User: The target is an oxidoreductase molybdopterin-binding domain-containing protein from Nitrospiraceae.

Target sequence: MQSLYFTRKTLTQLPSAHQVFELPTLMPGMNVRGVKLQALLDVVTLNVGADHVTFESQDGKFSACLTIKQAADFGILVYEQDGASFPSERGGPFRLVTPGLGDLCANVKQVGRVIFSKGLIPDSRPPQACPEKE

Starting nanobody, numbered sequentially along the chain: DVQLVESGGGLVQAGGSLGLSCAASGTISSIPRMGWYRQAPGKQREMVATSNYDGRTNYADSAKGRFTISRDNAKNTVYLQMNSLKPEDTAVYYCNYLRLTATGTLLDYWGQGTQVTVSS

Folding the sequences together gives this model.
Amino acid sequence: MQSLYFTRKTLTQLPSAHQVFELPTLMPGMNVRGVKLQALLDVVTLNVGADHVTFESQDGKFSACLTIKQAADFGILVYEQDGASFPSERGGPFRLVTPGLGDLCANVKQVGRVIFSKGLIPDSRPPQACPEKE
Amino acid sequence: DVQLVESGGGLVQAGGSLGLSCAASGTISSIPRMGWYRQAPGKQREMVATSNYDGRTNYADSAKGRFTISRDNAKNTVYLQMNSLKPEDTAVYYCNYLRLTATGTLLDYWGQGTQVTVSS
Repeated sequence: MQSLYFTRKTLTQLPSAHQVFELPTLMPGMNVRGVKLQALLDVVTLNVGADHVTFESQDGKFSACLTIKQAADFGILVYEQDGASFPSERGGPFRLVTPGLGDLCANVKQVGRVIFSKGLIPDSRPPQACPEKE
Repeated sequence: DVQLVESGGGLVQAGGSLGLSCAASGTISSIPRMGWYRQAPGKQREMVATSNYDGRTNYADSAKGRFTISRDNAKNTVYLQMNSLKPEDTAVYYCNYLRLTATGTLLDYWGQGTQVTVSS
């Protein structure tokens, strides 16, 4: 398995076409900044055969495993509010959301680890769909 | 450290074709994102085509159907085949490599550029 590391500075430097400045469904009226995971995945040299990505909370108690395609198509990593680091009370400094993924949605607060794998890693998501709003 | 060297630029008549290549020299691992950008005098640099390690490509609207990006991962080389060239394609063409390191640093490498001139 391959781990990924990034900082807020890393995410702000990803191409502007993939930066997101509002999340009207999940965080309506909030001045947030995120980045589409497509931009992050585009710049990572993956181990041969990697096809899944797992987002794990800092305490290791919550995780979501997505195909790389699901992460690229639907994933947004929220990292900023009001020009500052995304606040811990809202799941910062880094929070994964997947608007539009439906029954397979992921919402990982306080992301601590990002892990690429060959094949599915069991995760901690409940069987029911993820919340649609904050 | 790492040098990117473009080649294949030159003068061509409208309707003609030209192939560009860009090779990395120095010690460099597989590069997940390679691309071609161009800059005409007095204009901002613009994306022409990008190629990701997993085979996904993106093209500017002005390049679609005429230009083809390809890559040779074993040689860390990216190519741009340009067909049906127009005078508005006249620009300096730059290759670009973009990679995120294991320590979270985003490495953004640019070539020196190669001139493409399309005459009427």

Reply: Every structure and binding effect here is a computed prediction, not a measurement.

User: Would you expect Arg33→Asn in CDR1 to help this binder engage the target?

Reply: Yes, it is predicted to help, and this candidate becomes the current lead. Arg33 only grazes the target's Pro15, Asp42 and Val43, whereas Asn33 rests against Val43, so a compact side chain probably fits better. Elsewhere, binder Asn58 gains hydrogen bonds to target Gln38 and Asp42, while binder Arg56 loses its bond to Gln38 and binder Pro32 leaves target Thr45.

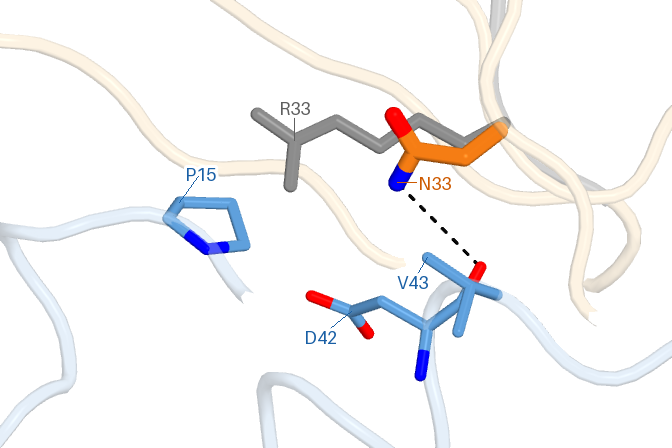
Arg33→Asn, with the old side chain in gray, the new one in orange, and target Pro15, Asp42 and Val43 in blue. The close-ups each come from a single predicted structure, whose polar contacts are dashed; the text follows the consensus of the predictions, so the two can differ.

User: Imagine a version that differs from the current lead only by Leu106→Trp in CDR3. How would its affinity compare?

Reply: Its predicted affinity is far lower, so leucine stays. Leu106 lies against the target's Gln13, Leu14 and Val43. With tryptophan, no reliable binding arrangement emerges, perhaps because the double ring is too large for that space.

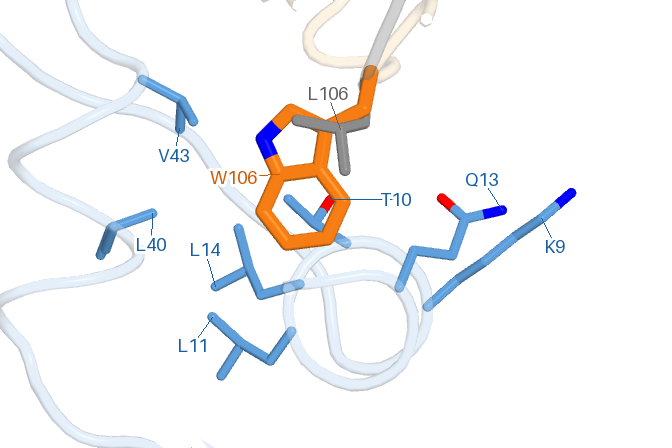
Leu106→Trp laid onto the earlier design's pose, among target residues including Thr10, Gln13, Leu14 and Val43.

User: Can Ser29→Asp in CDR1 be regarded as beneficial for engagement?

Reply: Yes, it is predicted to be beneficial, and it joins the current lead. Neither residue makes a lasting contact with the target, so the contacts don't explain the gain.

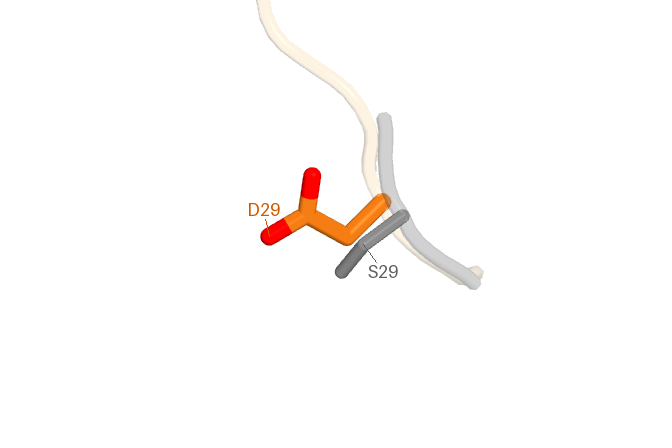
Ser29→Asp, with no target residue close enough to draw.

User: Does Arg56→Ser in CDR2 make the binder stickier?

Reply: No, it is predicted to be much less sticky, and the edit is dropped. Arg56 forms a salt bridge with target Asp42, and the serine candidate has no dependable placement on the target. Serine is short and neutral, so losing the charge pairing is a plausible cause.

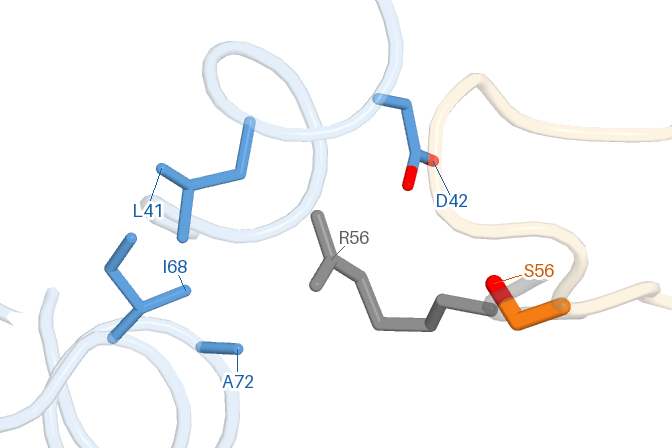
Arg56→Ser beside target Leu41, Asp42, Ile68 and Ala72.

User: Would you expect Ala102→Phe in CDR3 to help engagement?

Reply: Yes, it is expected to help, and it is carried forward. Ala102 merely brushes target Tyr5. Phe102 nestles against the target's Gln2, Leu4, Thr45, Leu46 and Phe116, and forms a backbone-to-backbone hydrogen bond with Tyr5. The ring probably covers a largely hydrophobic patch beyond alanine's reach, shielding it from water.

CDR1 adjusts too. The backbone of binder Ile31 replaces binder Ser30 as hydrogen-bond partner to target Thr45, and binder Pro32 comes off target Val43 and Val44.

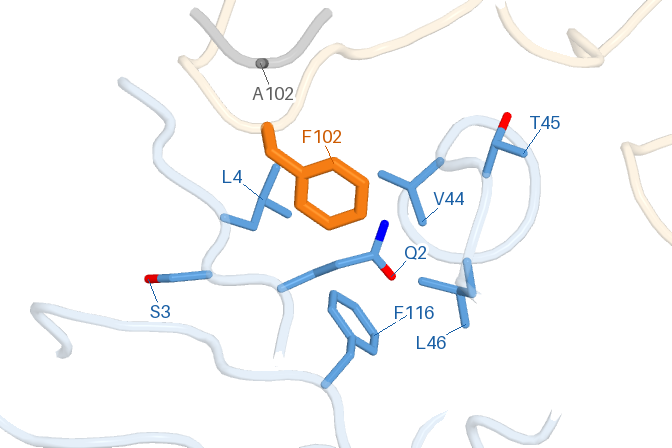
Ala102→Phe among target residues including Gln2, Leu4, Thr45, Leu46 and Phe116.

User: Suppose the only difference from the current lead is Asn33→Gly. How would affinity compare?

Reply: Computed affinity is lower, so Asn33 stays. Asparagine sits against target Asp42 and Val43, while glycine, with no side chain, hardly reaches Asp42. The hydrogen bond to target Thr45 returns from binder Ile31 to Ser30. Binder Pro32 and Phe102 pick up target Val43 and Val44, respectively, but that apparently doesn't make up for the lost packing.

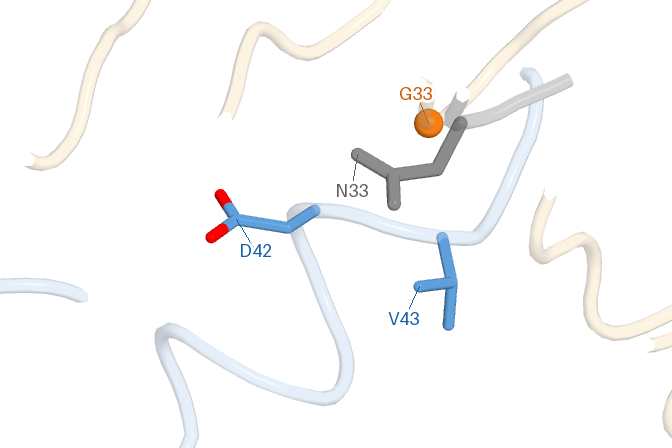
Asn33→Gly beside target Asp42 and Val43.

User: Can Phe102→Arg be counted as beneficial?

Reply: No, it is predicted to be detrimental, and phenylalanine is kept. Arginine only skims target Tyr5, giving up the backbone hydrogen bond and the ring's packing, including that with target Leu4, Leu46 and Phe116. A flexible, charged side chain seems a poor match for this nonpolar patch. The candidate falls behind even though binder Pro32 regains target Val43 and Val44, and binder Leu106 regains target Leu14.

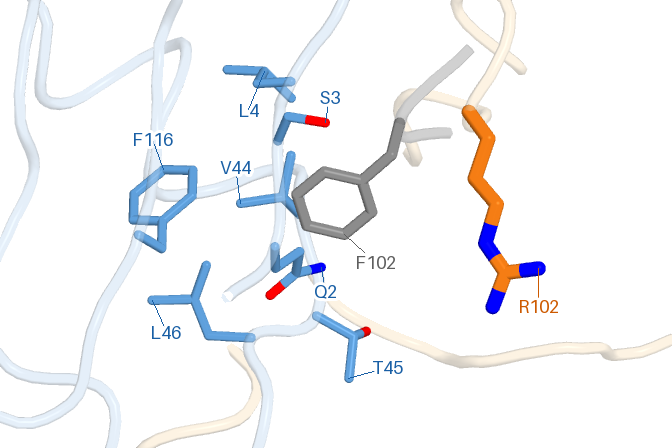
Phe102→Arg with target residues including Leu4, Leu46 and Phe116.

User: Does Gly104→Val in CDR3 make the binder stickier?

Reply: No, it is modelled as far less sticky, so glycine remains. Gly104 lightly touches target Tyr5 and Thr10, and with valine the binder finds no convincing position. The loop may need glycine's small size, or the backbone angles that glycine adopts more easily than other residues.

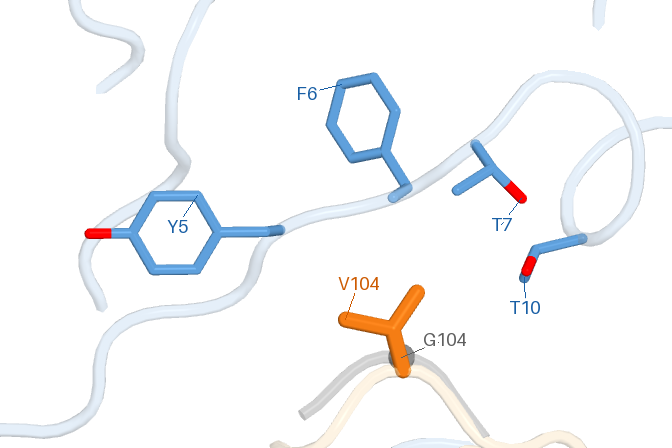
Gly104→Val near target Tyr5, Phe6, Thr7 and Thr10.

User: Would you expect Leu106→Phe to help?

Reply: No, it is expected to hinder engagement, and the current lead stands. Leu106 now rests on target Gln13, while phenylalanine also reaches target Thr10 and Leu14. However, binder Phe102 loses target Leu46. The bulkier ring may nudge the loop out of its preferred fit, so touching more residues need not be an advantage.

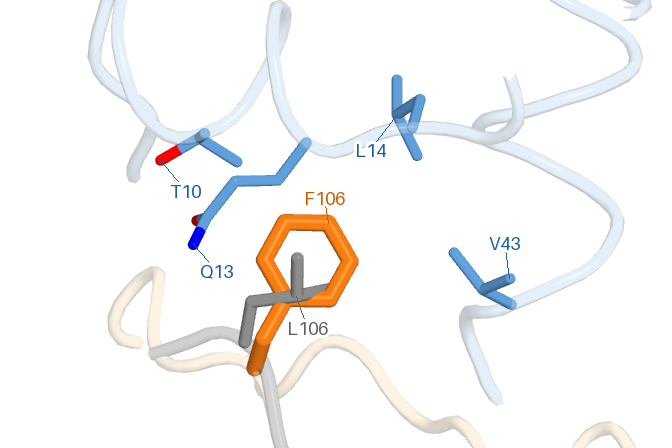
Leu106→Phe with target Thr10, Gln13, Leu14 and Val43.

User: Picture the current lead with just Gly104→Lys. How would its affinity compare?

Reply: Predicted affinity is far lower, and the edit is set aside. Glycine's faint contact with target Tyr5 and Thr10 gives way to a complex too uncertain to interpret. Since both nonpolar valine and charged lysine fare badly, the likely problem is losing glycine itself.

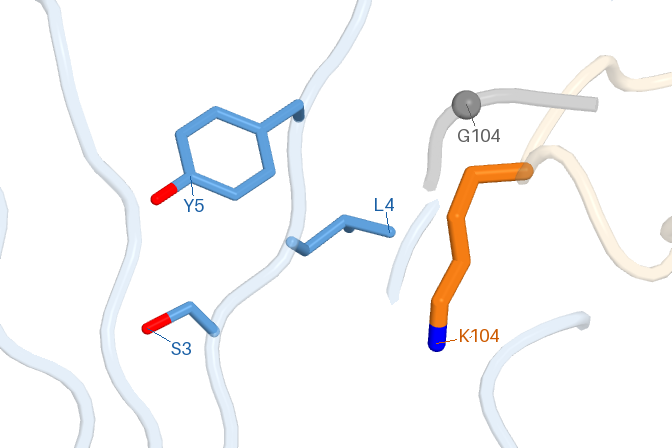
Gly104→Lys near target Ser3, Leu4 and Tyr5.

User: Can Phe102→Ser be regarded as beneficial?

Reply: No, the prediction is that it harms binding, so Phe102 stays. Serine keeps only a glancing contact with target Tyr5, without the ring's packing or the backbone bond, although binder Asn58 gains a hydrogen bond to target Gln38. Alanine, arginine and serine all trail phenylalanine, suggesting that this site rewards both size and hydrophobicity.

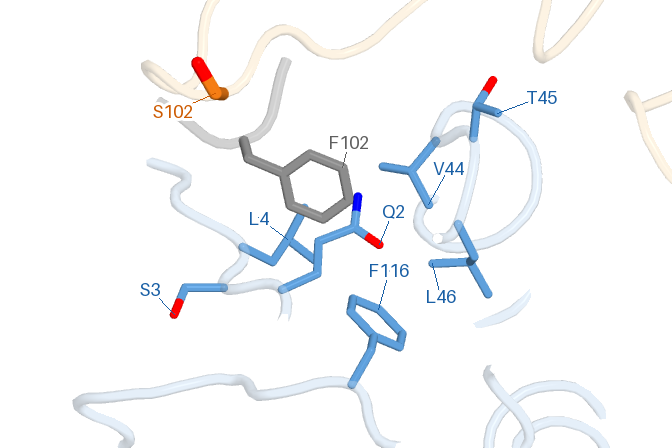
Phe102→Ser with target residues including Gln2, Leu4, Leu46 and Phe116.

User: Does Leu98→Met in CDR3 make the binder stickier?

Reply: Yes, it is predicted to be stickier, and this candidate becomes the current lead. Leu98 contacts target Pro15 and Val43, while methionine keeps only Val43. Meanwhile, binder Phe102 trades target Thr45 for Val44. Unbranched, flexible methionine may let the loop settle better against the two valines, though the contacts alone give no clear reason.

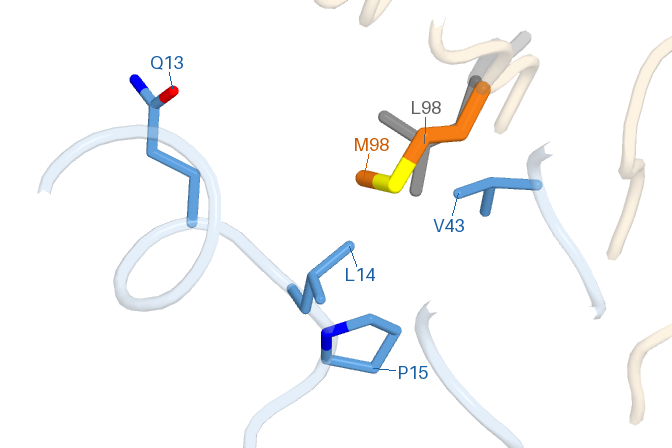
Leu98→Met beside target Gln13, Leu14, Pro15 and Val43.

User: Would you expect Tyr53→Lys in CDR2 to help engagement?

Reply: No, it is predicted to hinder it, so tyrosine is retained. Tyr53 lies across target Val44, Thr45 and Leu46, whereas lysine just grazes Thr45. A broad ring probably covers this mostly nonpolar stretch better than a slender, charged chain. The hydrogen bond to Thr45 also passes from binder Ile31 to Ser30. New contacts from binder Arg56 to target Gln38 and binder Asn58 to target His18 evidently don't compensate.

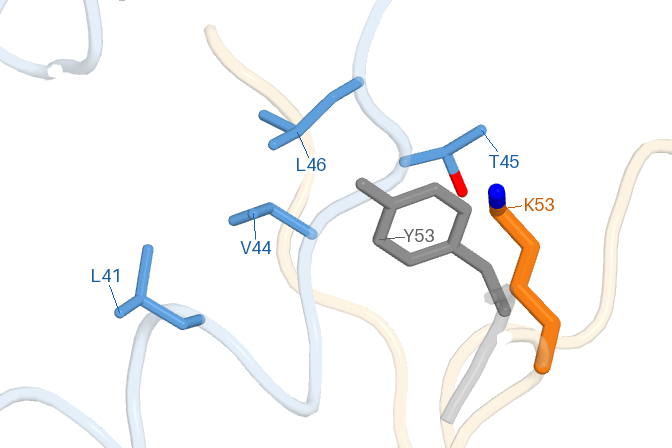
Tyr53→Lys with target Leu41, Val44, Thr45 and Leu46.

User: Imagine changing only Asn33→Phe. How would affinity compare with the current lead?

Reply: Modelled affinity is lower, and asparagine keeps its place. Phenylalanine preserves the contacts with target Asp42 and Val43 and adds Pro15, while binder Phe102 regains target Thr45, so lost contacts don't explain the result. With arginine and glycine also behind, a modest, polar side chain may best suit this spot beside the charged Asp42.

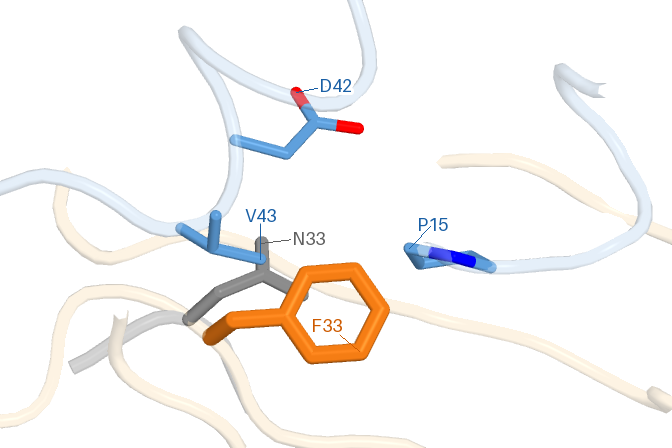
Asn33→Phe beside target Pro15, Asp42 and Val43.

User: Can Asp54→Phe in CDR2 be considered beneficial?

Reply: No, it is computed to be detrimental, and it isn't kept. Asp54 has no stable target contact, and phenylalanine only brushes target Leu46. Next door, binder Tyr53 loses target Thr45 and Leu46. Binder Ser30 again takes over the Thr45 hydrogen bond from Ile31, and binder Pro32 returns to target Val43 and Val44. The new ring seems to unsettle its neighbour while adding little itself.

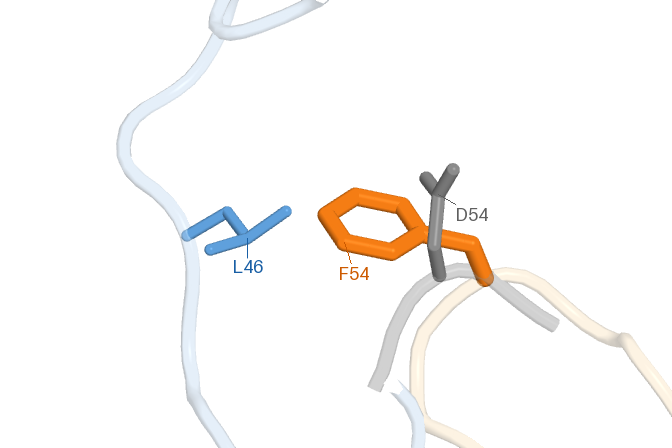
Asp54→Phe near target Leu46.

User: Does Leu106→Gly make the binder stickier?

Reply: No, it is expected to be far less sticky, so Leu106 stays. Glycine removes the side chain that leans on target Gln13, and no trustworthy complex results. It may also loosen the loop. Given the tryptophan and phenylalanine outcomes, a medium-sized aliphatic residue appears to fit best.

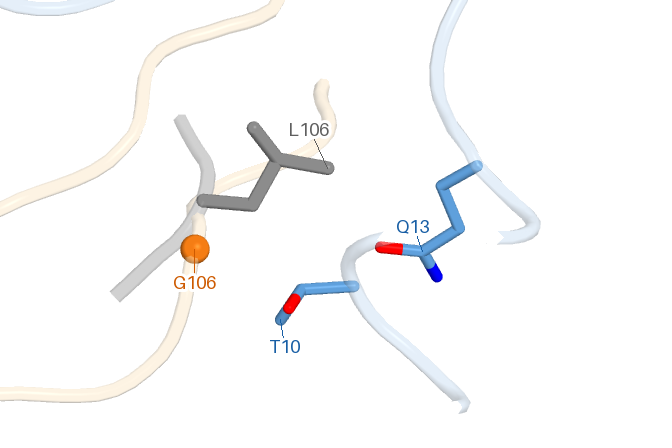
Leu106→Gly beside target Thr10 and Gln13.

User: Would you expect Leu107→Glu in CDR3 to help the binder engage?

Reply: No, it is predicted to hinder engagement severely, and the current lead is unchanged. Neither residue holds a contact with the target, yet binder Ser30, Ile31 and Tyr53 all lose their interactions with target Thr45. Binder Pro32 gains target Val43 and Val44, and binder Phe102 gains target Ser3. The effect is presumably indirect, perhaps because leucine supports the shape of CDR3.

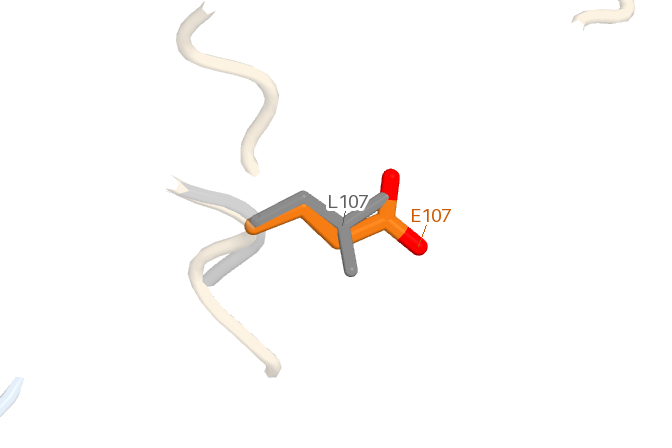
Leu107→Glu, with no target residue near enough to show.

User: Which design comes out best overall?

Reply: It is the one carrying Ser29→Asp + Arg33→Asn + Leu98→Met + Ala102→Phe. It is predicted to bind far better than the starting nanobody, and its interface is modelled with confidence.

Final sequence: DVQLVESGGGLVQAGGSLGLSCAASGTIDSIPNMGWYRQAPGKQREMVATSNYDGRTNYADSAKGRFTISRDNAKNTVYLQMNSLKPEDTAVYYCNYMRLTFTGTLLDYWGQGTQVTVSS

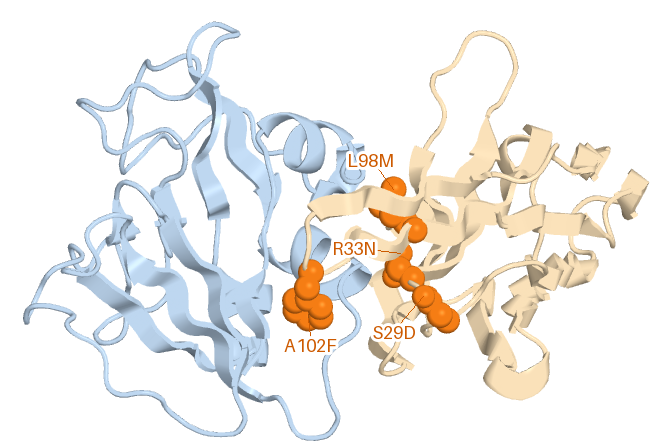
The whole final complex, with the target in pale blue, the binder in pale orange and the side chains that differ from the start as orange spheres.

User: What does this target want from a binder?

Reply: The predictions favor hydrophobic cover over the target's Leu4, Phe116 and the stretch from Val43 to Leu46. On the binder, that means aromatic rings at Phe102 and Tyr53, with nonpolar chains at Met98 and Leu100. Backbone hydrogen bonds accompany this packing, from binder Ile31, Leu100 and Phe102 to target Thr45, Val43 and Tyr5, respectively. Binder Leu106 adds a medium-sized contact with target Gln13, and framework Met47 meets target Ala17.

Around target Gln38 and Asp42, the predictions favor polar partners: a compact Asn33 and hydrogen bonds from Asn52 and Asn58 on the binder. They also strongly prefer arginine to serine at binder position 56, although its salt bridge isn't among the final contacts. Binder Asp29 is favored for no evident structural reason.

The binder edits they disfavor include lysine at 53, small or charged residues at 102, a ring at 54, and either bulky residues or glycine at 33 and 106. They also favor keeping Gly104 and Leu107, where the replacements tried are very costly even though those positions make little or no contact with the target.